Student: What is the target, and where does the binder sit?

Tutor: It is a BON domain-containing protein from unclassified Betaproteobacteria, possibly just one domain of it. The binder lies along an exposed strand edge, between an acidic loop residue and nearby valines. All structures and binding effects here are computed, not measured.

Student: Here is the target: MNPREAITRQVHALLERESRINLHRHPIDISNANGVVVLQGEVADVAAKKRALELAASVAGVDGIVDRLRVAPGERRGDGAVRDSLVRMLLQQPELRNCTLRCMTNERSETHRSADSDGVGEVQVSVTDGVIVLEGHVISQSHKRFVGVLAWWTPGRRDVVNSLEVEPACEDRDDEVAEVLGLVFEADPLLHADRIRPRCEGKVVILDGSVRTEQEKQRAELDAWSLFGVDRVINRLQVTD

And the starting 73-residue minibinder: MVSIRSGELVVTLHRASGRYEVAVYEVGRDPPESRIKPAEDLEEAIRRLRKLVAVLPGDIDVDELVERLRRAA

Computed backbone of the complex, before any changes:
Amino acid sequence: MNPREAITRQVHALLERESRINLHRHPIDISNANGVVVLQGEVADVAAKKRALELAASVAGVDGIVDRLRVAPGERRGDGAVRDSLVRMLLQQPELRNCTLRCMTNERSETHRSADSDGVGEVQVSVTDGVIVLEGHVISQSHKRFVGVLAWWTPGRRDVVNSLEVEPACEDRDDEVAEVLGLVFEADPLLHADRIRPRCEGKVVILDGSVRTEQEKQRAELDAWSLFGVDRVINRLQVTD
Amino acid sequence: MVSIRSGELVVTLHRASGRYEVAVYEVGRDPPESRIKPAEDLEEAIRRLRKLVAVLPGDIDVDELVERLRRAA
């Protein structure tokens, strides 16, 4: 077996065994160019996307990943509708009240809200082919993560590219990741968050506690996967109703 | 974290947990982020970045990009 086929075969084998990935329903094309693996296709959700990228990177001889994966949009929506839905959600968040919000349409910028001098940042939203791109700056990693999760919640999106810069630069702290995930859970209308205990260790989120249904267990996990910079989720939630 | 624009690419470099992480975003194209496998030292990260950029579209002066990354790192 030549080395290029060995890498592609190993990646395929890892993806085939991953419970979050269904290659039959959502095929992924795998190619290898001199140790750079290209993943192309549609995946079911952000968890499947991040797992596929991590598993491909774990194979010996892989030096880089070209991400051509998209998430199934659930419902089909035009880019304008995706953008408007996200902007509406952002405008409603108490945590973002003093945040400048802009969007780009047809090469023109439109300001939906301007922050005062003590604002928490400036966020520009653009959408192309269902891909949400977030640009600008915010004052904390928590703001960057929170905006990113709202983008992942947006109906019709196929991907989120979170390019927000944190200014001033700050260290990423595990307790801040857990705290913002707690806020995400409280904001999520599909969850009863009071018995969920998130923790973060590096790029790994651990979910302890309980939920009422399997659907809530899966929803909480997807919320954790939607956090910028989270590479793995260990879901230990118990279903107790 | 260091962010450098080179042609149609935005390259970000940062150090996390003792490793170098490099991501590449393709401006003006259908732009999912691409990444190197995280490296323990800068020269290995650069070697991986050269391979990654070679697969991506665009006419990029890779040597200049690398020199800018070394200066900024």
């Amino acid at each position: 077996m030549n080395p290029r086929e060995a890498i592609t075969r190993q990646v395929h084998a890892l993806l085939e065994r991953e419970s979050r990935i269904n290659l039959h329903r959502h095929p992924i094309d795998i190619s290898n160019a001199n140790g750079v693996v290209v993943l192309q296709g549609e995946v079911a959700d952000v968890a499947a996307k991040k797992r596929a990228l991590e598993l491909a990177a774990s194979v010996a001889g892989v030096d880089g990943i070209v991400d051509r994966l998209r998430v199934a949009p659930g419902e089909r929506r035009g880019d304008g509708a995706v953008r408007d839905s996200l902007v509406r959600m952002l405008l409603q968040q108490p945590e973002l009240r003093n945040c400048t919000l802009r969007c780009m349409t047809n090469e023109r910028s439109e300001t939906h809200r301007s922050a005062d001098s003590d604002g928490v940042g400036e966020v520009q939203v653009s959408v192309t082919d269902g891909v949400i791109v977030l640009e600008g700056h915010v004052i904390s990693q928590s703001h960057k993560r929170f905006v990113g999760v709202l983008a992942w919640w947006t109906p019709g999106r196929r991907d989120v590219v979170n390019s927000l810069e944190v200014e001033p630069a700050c260290e990423d702290r595990d307790d801040e990741v857990a705290e913002v995930l707690g806020l995400v859970f409280e904001a999520d209308p599909l969850l009863h968050a009071d018995r969920i205990r998130p923790r973060c260790e590096g790029k790994v989120v651990i979910l302890d506690g309980s939920v009422r249904t399997e659907q809530e267990k899966q929803r909480a996990e997807l919320d954790a996967w939607s956090l910028f910079g989270v590479d793995r989720v260990i879901n230990r939630l118990q279903v107790t109703d | 974290m260091v962010s450098i624009r080179s042609g149609e690419l935005v390259v970000t470099l940062h150090r996390a947990s003792g490793r170098y992480e490099v991501a590449v975003y393709e401006v003006g194209r259908d732009p999912p982020e691409s990444r190197i496998k995280p490296a323990e030292d800068l020269e290995e990260a650069i070697r991986r970045l050269r391979k990654l950029v070679a697969v991506l579209p665009g006419d990029i002066d890779v040597d200049e990009l690398v020199e800018r990354l070394r200066r900024a790192a």

How do they meet?

Tutor: Binder R35 and K37 make backbone hydrogen bonds with target I65 and D63. From the binder's first helix, R47, R48 and K51 form salt bridges with that same D63.

Student: Does A16Q+Y25W+V27P hurt or help binding? The binder's strand residues A16 and Y25 respectively graze target K203 and rest on V161; loop residue V27 has no steady contact.

Tutor: It is predicted to help, and becomes the best design so far. Q16 packs against target K203, while W25 covers V133, E135, V161 and S163, hydrogen-bonding to the last. P27 makes no lasting contact. The larger ring may bury more surface, but the three mutations share the credit.

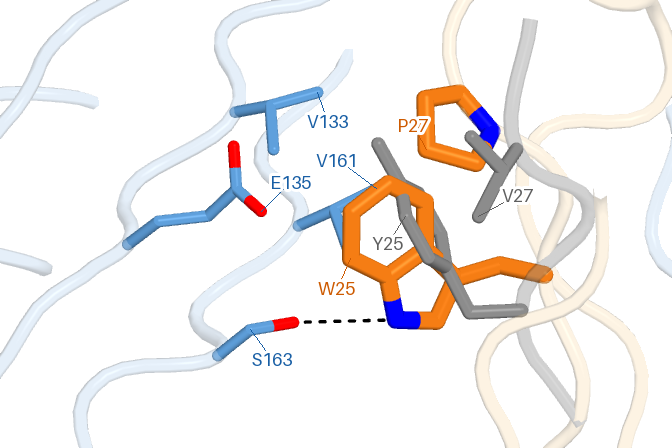
Y25W and V27P near target V133, E135, V161 and S163, with old side chains gray, new ones orange and target residues blue. Here and below, any dashes link polar atoms that lie close in one sampled model; some don't hold up in repeat predictions, and the text doesn't count them.

Student: How does affinity respond to P32W+S34M+K37F? Binder P32 lies against target V131 and V161, S34 against V66, and K37 hydrogen-bonds to the backbone of A57 and D63.

Tutor: Predicted affinity falls sharply, and no reliable complex emerges. Phenylalanine lacks lysine's hydrogen-bonding tip, and all three bulky replacements could crowd the interface.

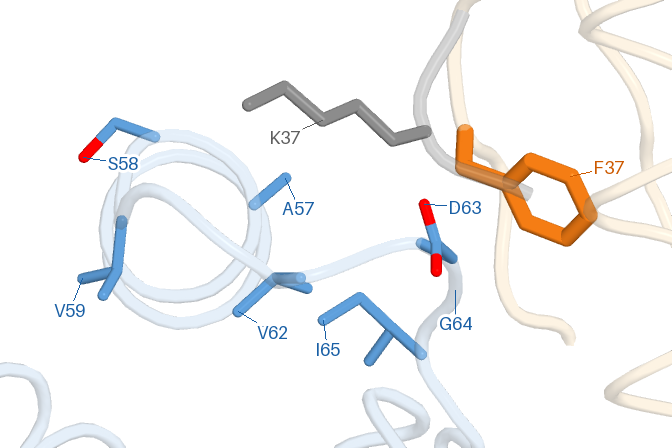
K37F overlaid on the earlier pose, near target A57, V62 and D63.

Student: Should D30E+K51E+V55I leave binding intact or change it? Binder D30 pairs with target R70, K51 with D63, and V55 touches target V36.

Tutor: The prediction is a large change for the worse, with a different pose. E30 reaches target K50, F228 and G229, and I55 keeps its valine contact, but E51 has no partner. Reversing the charge beside D63 is a plausible cause.

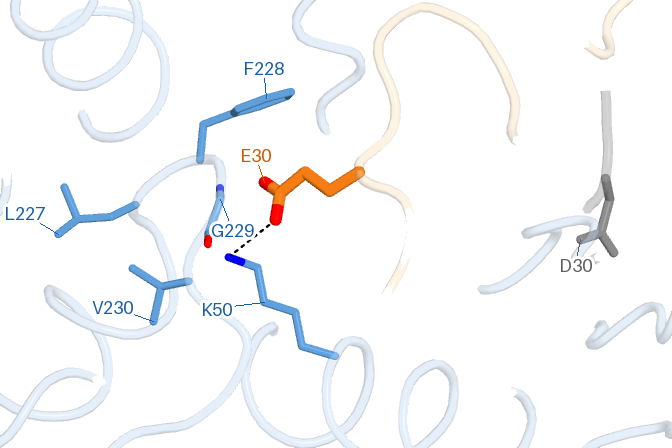
D30E near target K50, F228 and G229, with the old binder overlaid on the new pose.

Student: Does R35E+K37D+R48A bind more strongly? Binder R35 pairs with target I65 through its backbone, while K37 and R48 both contact D63.

Tutor: No, it is predicted to bind far more weakly, with no dependable pose. Losing three positive charges and adding two acids probably suits the acidic D63 region poorly.

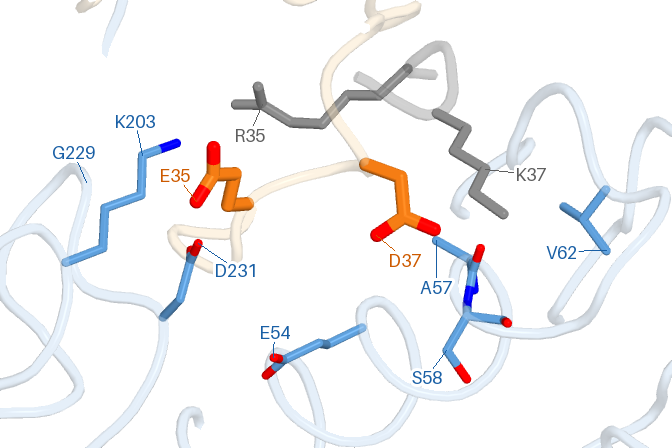
K37D and R35E overlaid on the earlier pose, near target E54, A57 and D231.

Student: Is binding enhanced by E21I+R35E+K37D+K51R? Binder E21 bridges to target K203 and K51 to D63; R35 and K37 hold the strand edge.

Tutor: No, predicted binding is greatly diminished, and the placement is uncertain. R51 preserves a positive charge, so suspicion falls on the repeated acidic pair, though losing the E21 bridge may contribute.

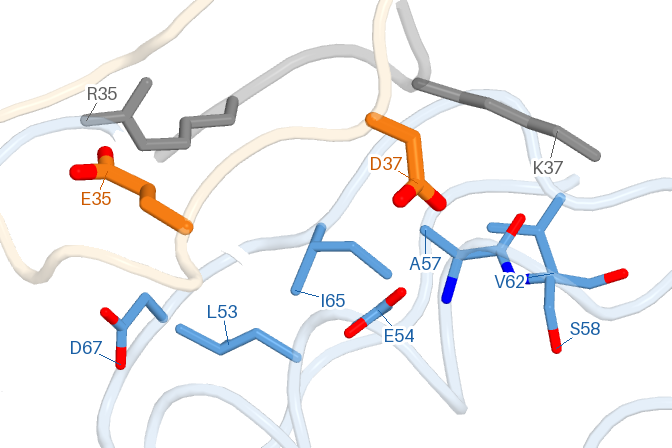
K37D and R35E overlaid on the earlier pose, near target E54, A57 and D67.

Student: S3H+W25V+R35Y+K51Y: good idea or bad? Binder S3 brushes target E165, W25 covers the V161 patch, R35 pairs with I65, and K51 with D63.

Tutor: Bad, by the prediction: binding drops steeply and no clear pose forms. Valine offers much less surface than tryptophan, and tyrosine cannot make a salt bridge. Either could matter.

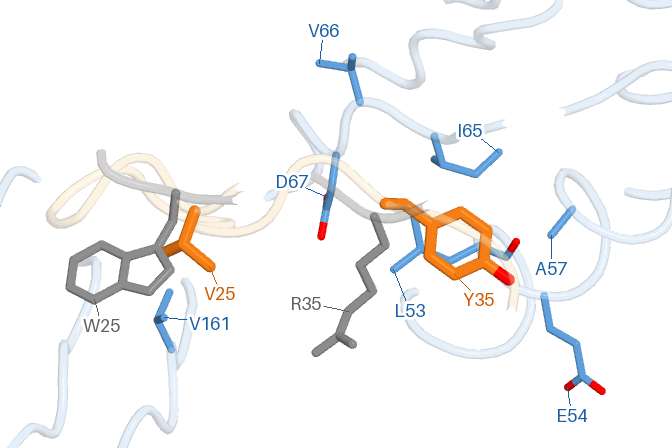
R35Y and W25V overlaid on the earlier pose, near target I65, D67 and V161.

Student: Does S6I+E26Q+S34A+I36V hurt or help? Binder S6 and E26 have no steady contacts. On the pairing strand, S34 rests on target V66 and I36 skims D63 and G64.

Tutor: It helps in the model, and all four are carried forward. The mutated positions keep much the same contacts, while binder R5 gains a bridge to target E165 and W25 trades E135 for F228. Alanine may suit the nonpolar V66 better than serine, but that is not isolated.

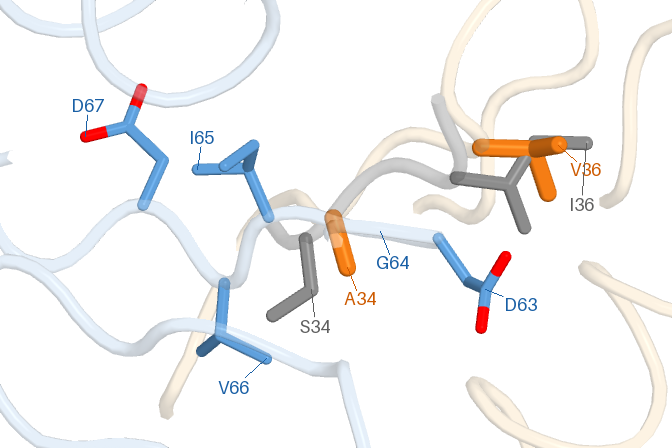
S34A and I36V beside target D63, G64 and V66.

Student: What happens to affinity with K37I+R47T+K51I+L52R? Binder K37 hydrogen-bonds to target A57, V59 and D63; R47 and K51 bridge to D63; L52 lightly touches target V36 and G64 through V66.

Tutor: Predicted affinity plunges, leaving no trustworthy pose. Three basic side chains around D63 disappear while a charge enters a greasy spot, and both changes are likely costly.

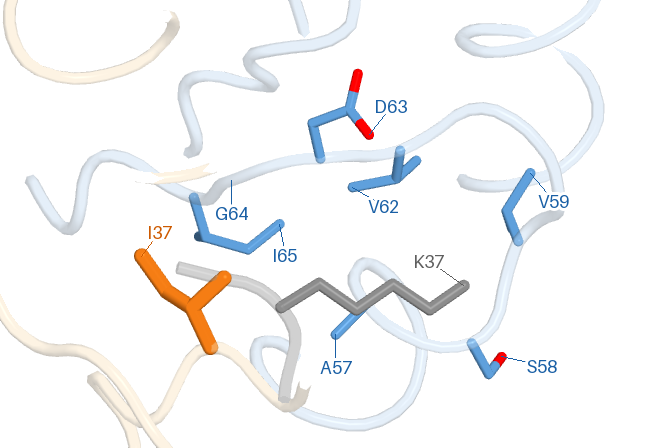
K37I overlaid on the earlier pose, near target A57, V59 and D63.

Student: Should L52F alone leave binding intact? That binder helix leucine only grazes the target's strand.

Tutor: It is expected to change it, much for the worse. F52 packs against target V36, I65 and V66, but the pose shifts. Binder G28 and R29 gain contacts while R5, Q16 and W25 lose some. The ring may be too bulky, pushing the binder aside.

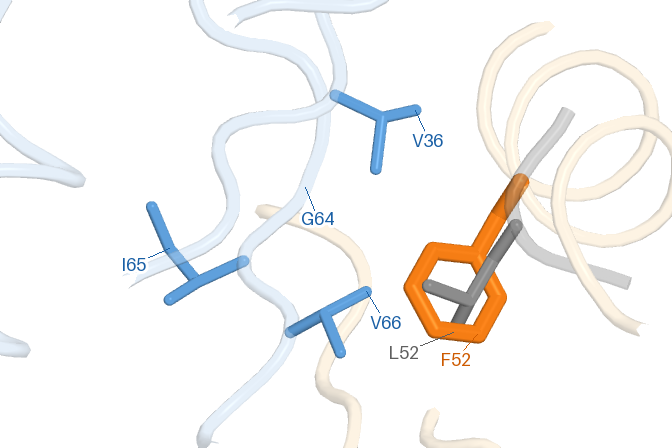
L52F beside target V36, G64, I65 and V66.

Student: Does R5Y+E21R+V36M bind more strongly? Binder R5 bridges to target E165 and E21 to K203, while binder V36 skims D63 and G64.

Tutor: No, it appears weaker in the prediction. Y5 and R21 find no partners, M36 still makes only glancing contact, and the pose shifts. Losing two salt bridges is a reasonable explanation.

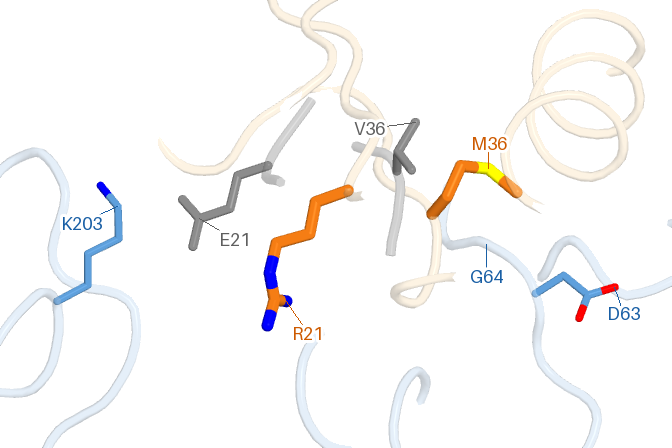
V36M and E21R near target D63, G64 and K203.

Student: Is binding enhanced by L52K, at the leucine facing target V36 and V66?

Tutor: No, predicted binding is severely diminished, with no settled pose. Burying a charge among valines is probably expensive. Together with L52F, this suggests the position needs both nonpolar character and moderate size.

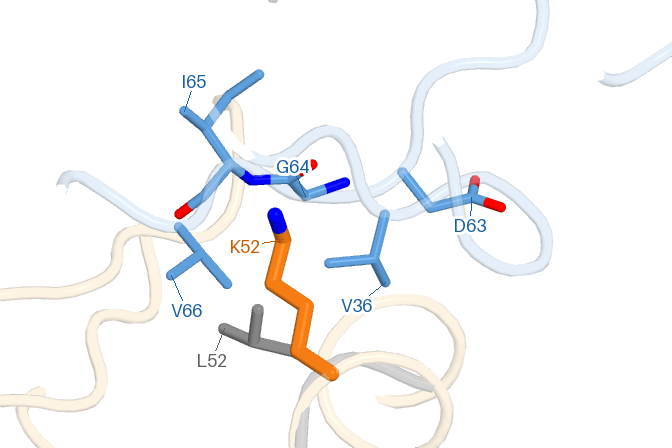
L52K overlaid on the earlier pose, near target V36, G64 and V66.

Student: E21D+A34L+R48N: good idea or bad? Binder E21 pairs with target K203, A34 sits on V66, and R48 bridges to D63.

Tutor: Bad; modelled binding drops heavily and no convincing complex forms. Aspartate has less reach, leucine may crowd V66, and asparagine gives up the charge. Their effects cannot be separated.

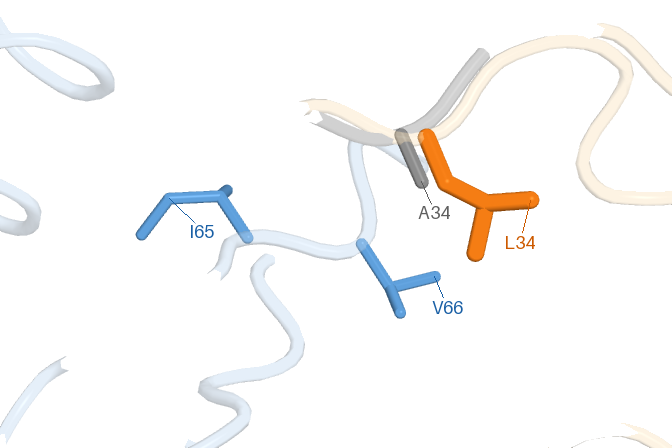
A34L beside target I65 and V66.

Student: Does R47H hurt or help? This binder helix arginine bridges to target D63.

Tutor: It is predicted to hurt. H47 makes no steady contact, presumably because histidine is shorter and mostly uncharged. This single mutation supports the value of positive charge near D63.

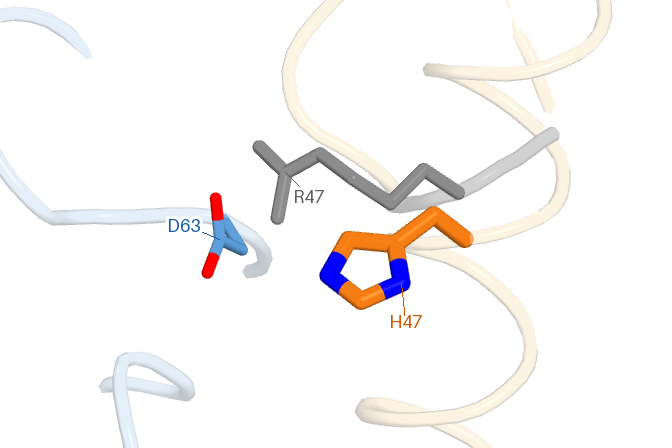
R47H near target D63.

Student: How does affinity respond to Q16A? It restores the original alanine where binder Q16 packs against target K203.

Tutor: Predicted affinity rises, making this the best design so far. A16 has no steady contact, and the pose shifts. Binder G28 now hydrogen-bonds to the backbone of target N162, and R29 bridges to D159 and lies on V161, while R5 and W25 lose contacts. Similar loop contacts appeared with L52F, so they alone do not explain the gain.

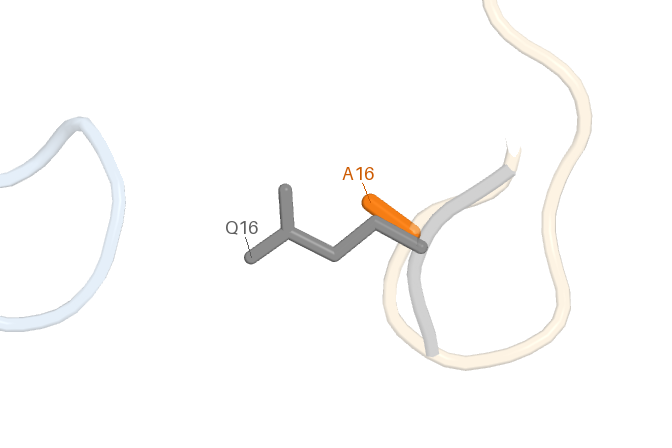
Q16A, with the old binder overlaid on the new pose and no target residue close enough to draw.

Student: Should R35K+R48L+K51H+L56Q leave binding intact? Binder R35 pairs with target I65 and now bridges to D231, R48 and K51 engage D63, and L56 covers V66.

Tutor: The model expects a drastic change for the worse and cannot place the binder reliably. Likely costs are less positive charge around D63 and a polar group against V66.

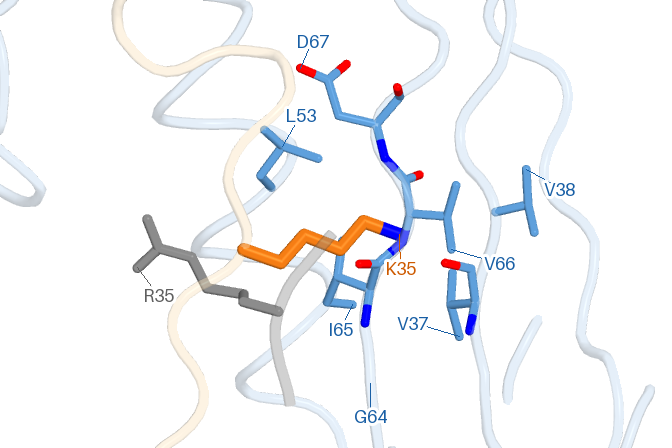
R35K overlaid on the earlier pose, near target I65, V66 and D67.

Student: Does G28K bind more strongly? This binder loop glycine hydrogen-bonds backbone to backbone with target N162.

Tutor: No, it is predicted to bind much more weakly. K28 has no steady contact and the pose shifts. Binder R29 loses target D159 and V161, and D30 loses K50, although R5 and W25 regain contacts. Glycine probably permits a loop shape that lysine disfavors.

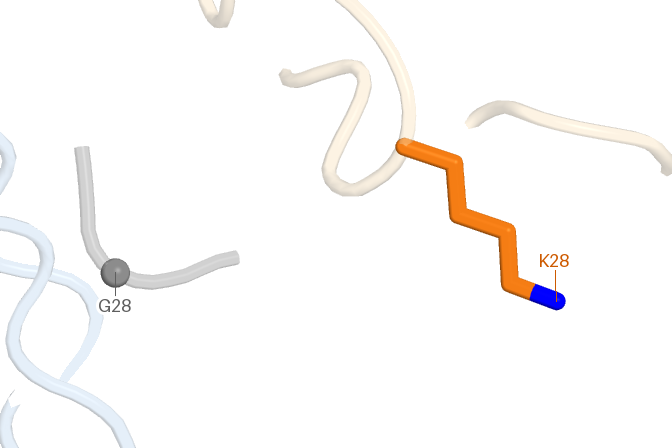
G28K, with the old binder overlaid on the new pose and no target residue close enough to draw.

Student: Which design is best overall?

Tutor: The Q16A variant, which differs from the start by S6I+Y25W+E26Q+V27P+S34A+I36V. It is predicted to bind far better, with a confidently modelled interface: MVSIRIGELVVTLHRASGRYEVAVWQPGRDPPEARVKPAEDLEEAIRRLRKLVAVLPGDIDVDELVERLRRAA

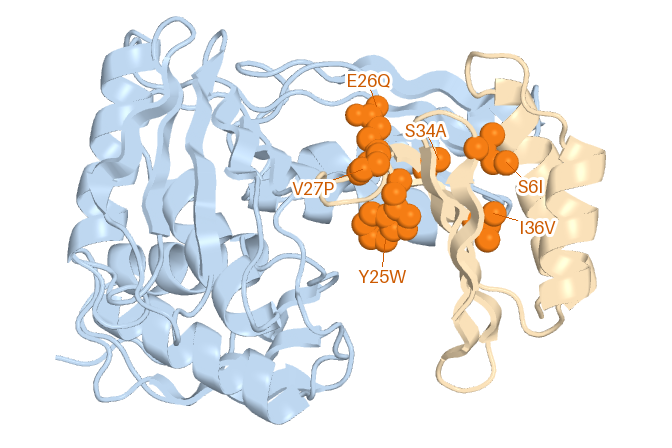
The final complex, with the target pale blue, the binder pale orange and side chains that differ from the start as orange spheres.

Student: So what does this target want from a binder?

Tutor: The predictions favor a strand edge where binder E33, R35 and K37 pair through their backbones with target D67, I65 and D63. They favor long, positive side chains nearby: R35 for target D231, and K37, R48 and K51 around D63. Arginine also beats histidine at binder position 47, although that bridge is absent from the final pose.

The target's V36 and V66 patch appears to want modest nonpolar side chains, supplied by binder A34, L52, V55 and L56. In the binder's loop, G28 meets target N162, R29 pairs with D159, D30 pairs with K50, and P31 rests on K49, K50 and L53.

The predictions argue most directly against a ring or charge at binder position 52, lysine at 28 and glutamine rather than alanine at 16. Combined mutations also warn against stripping positive charge or adding acids near target D63.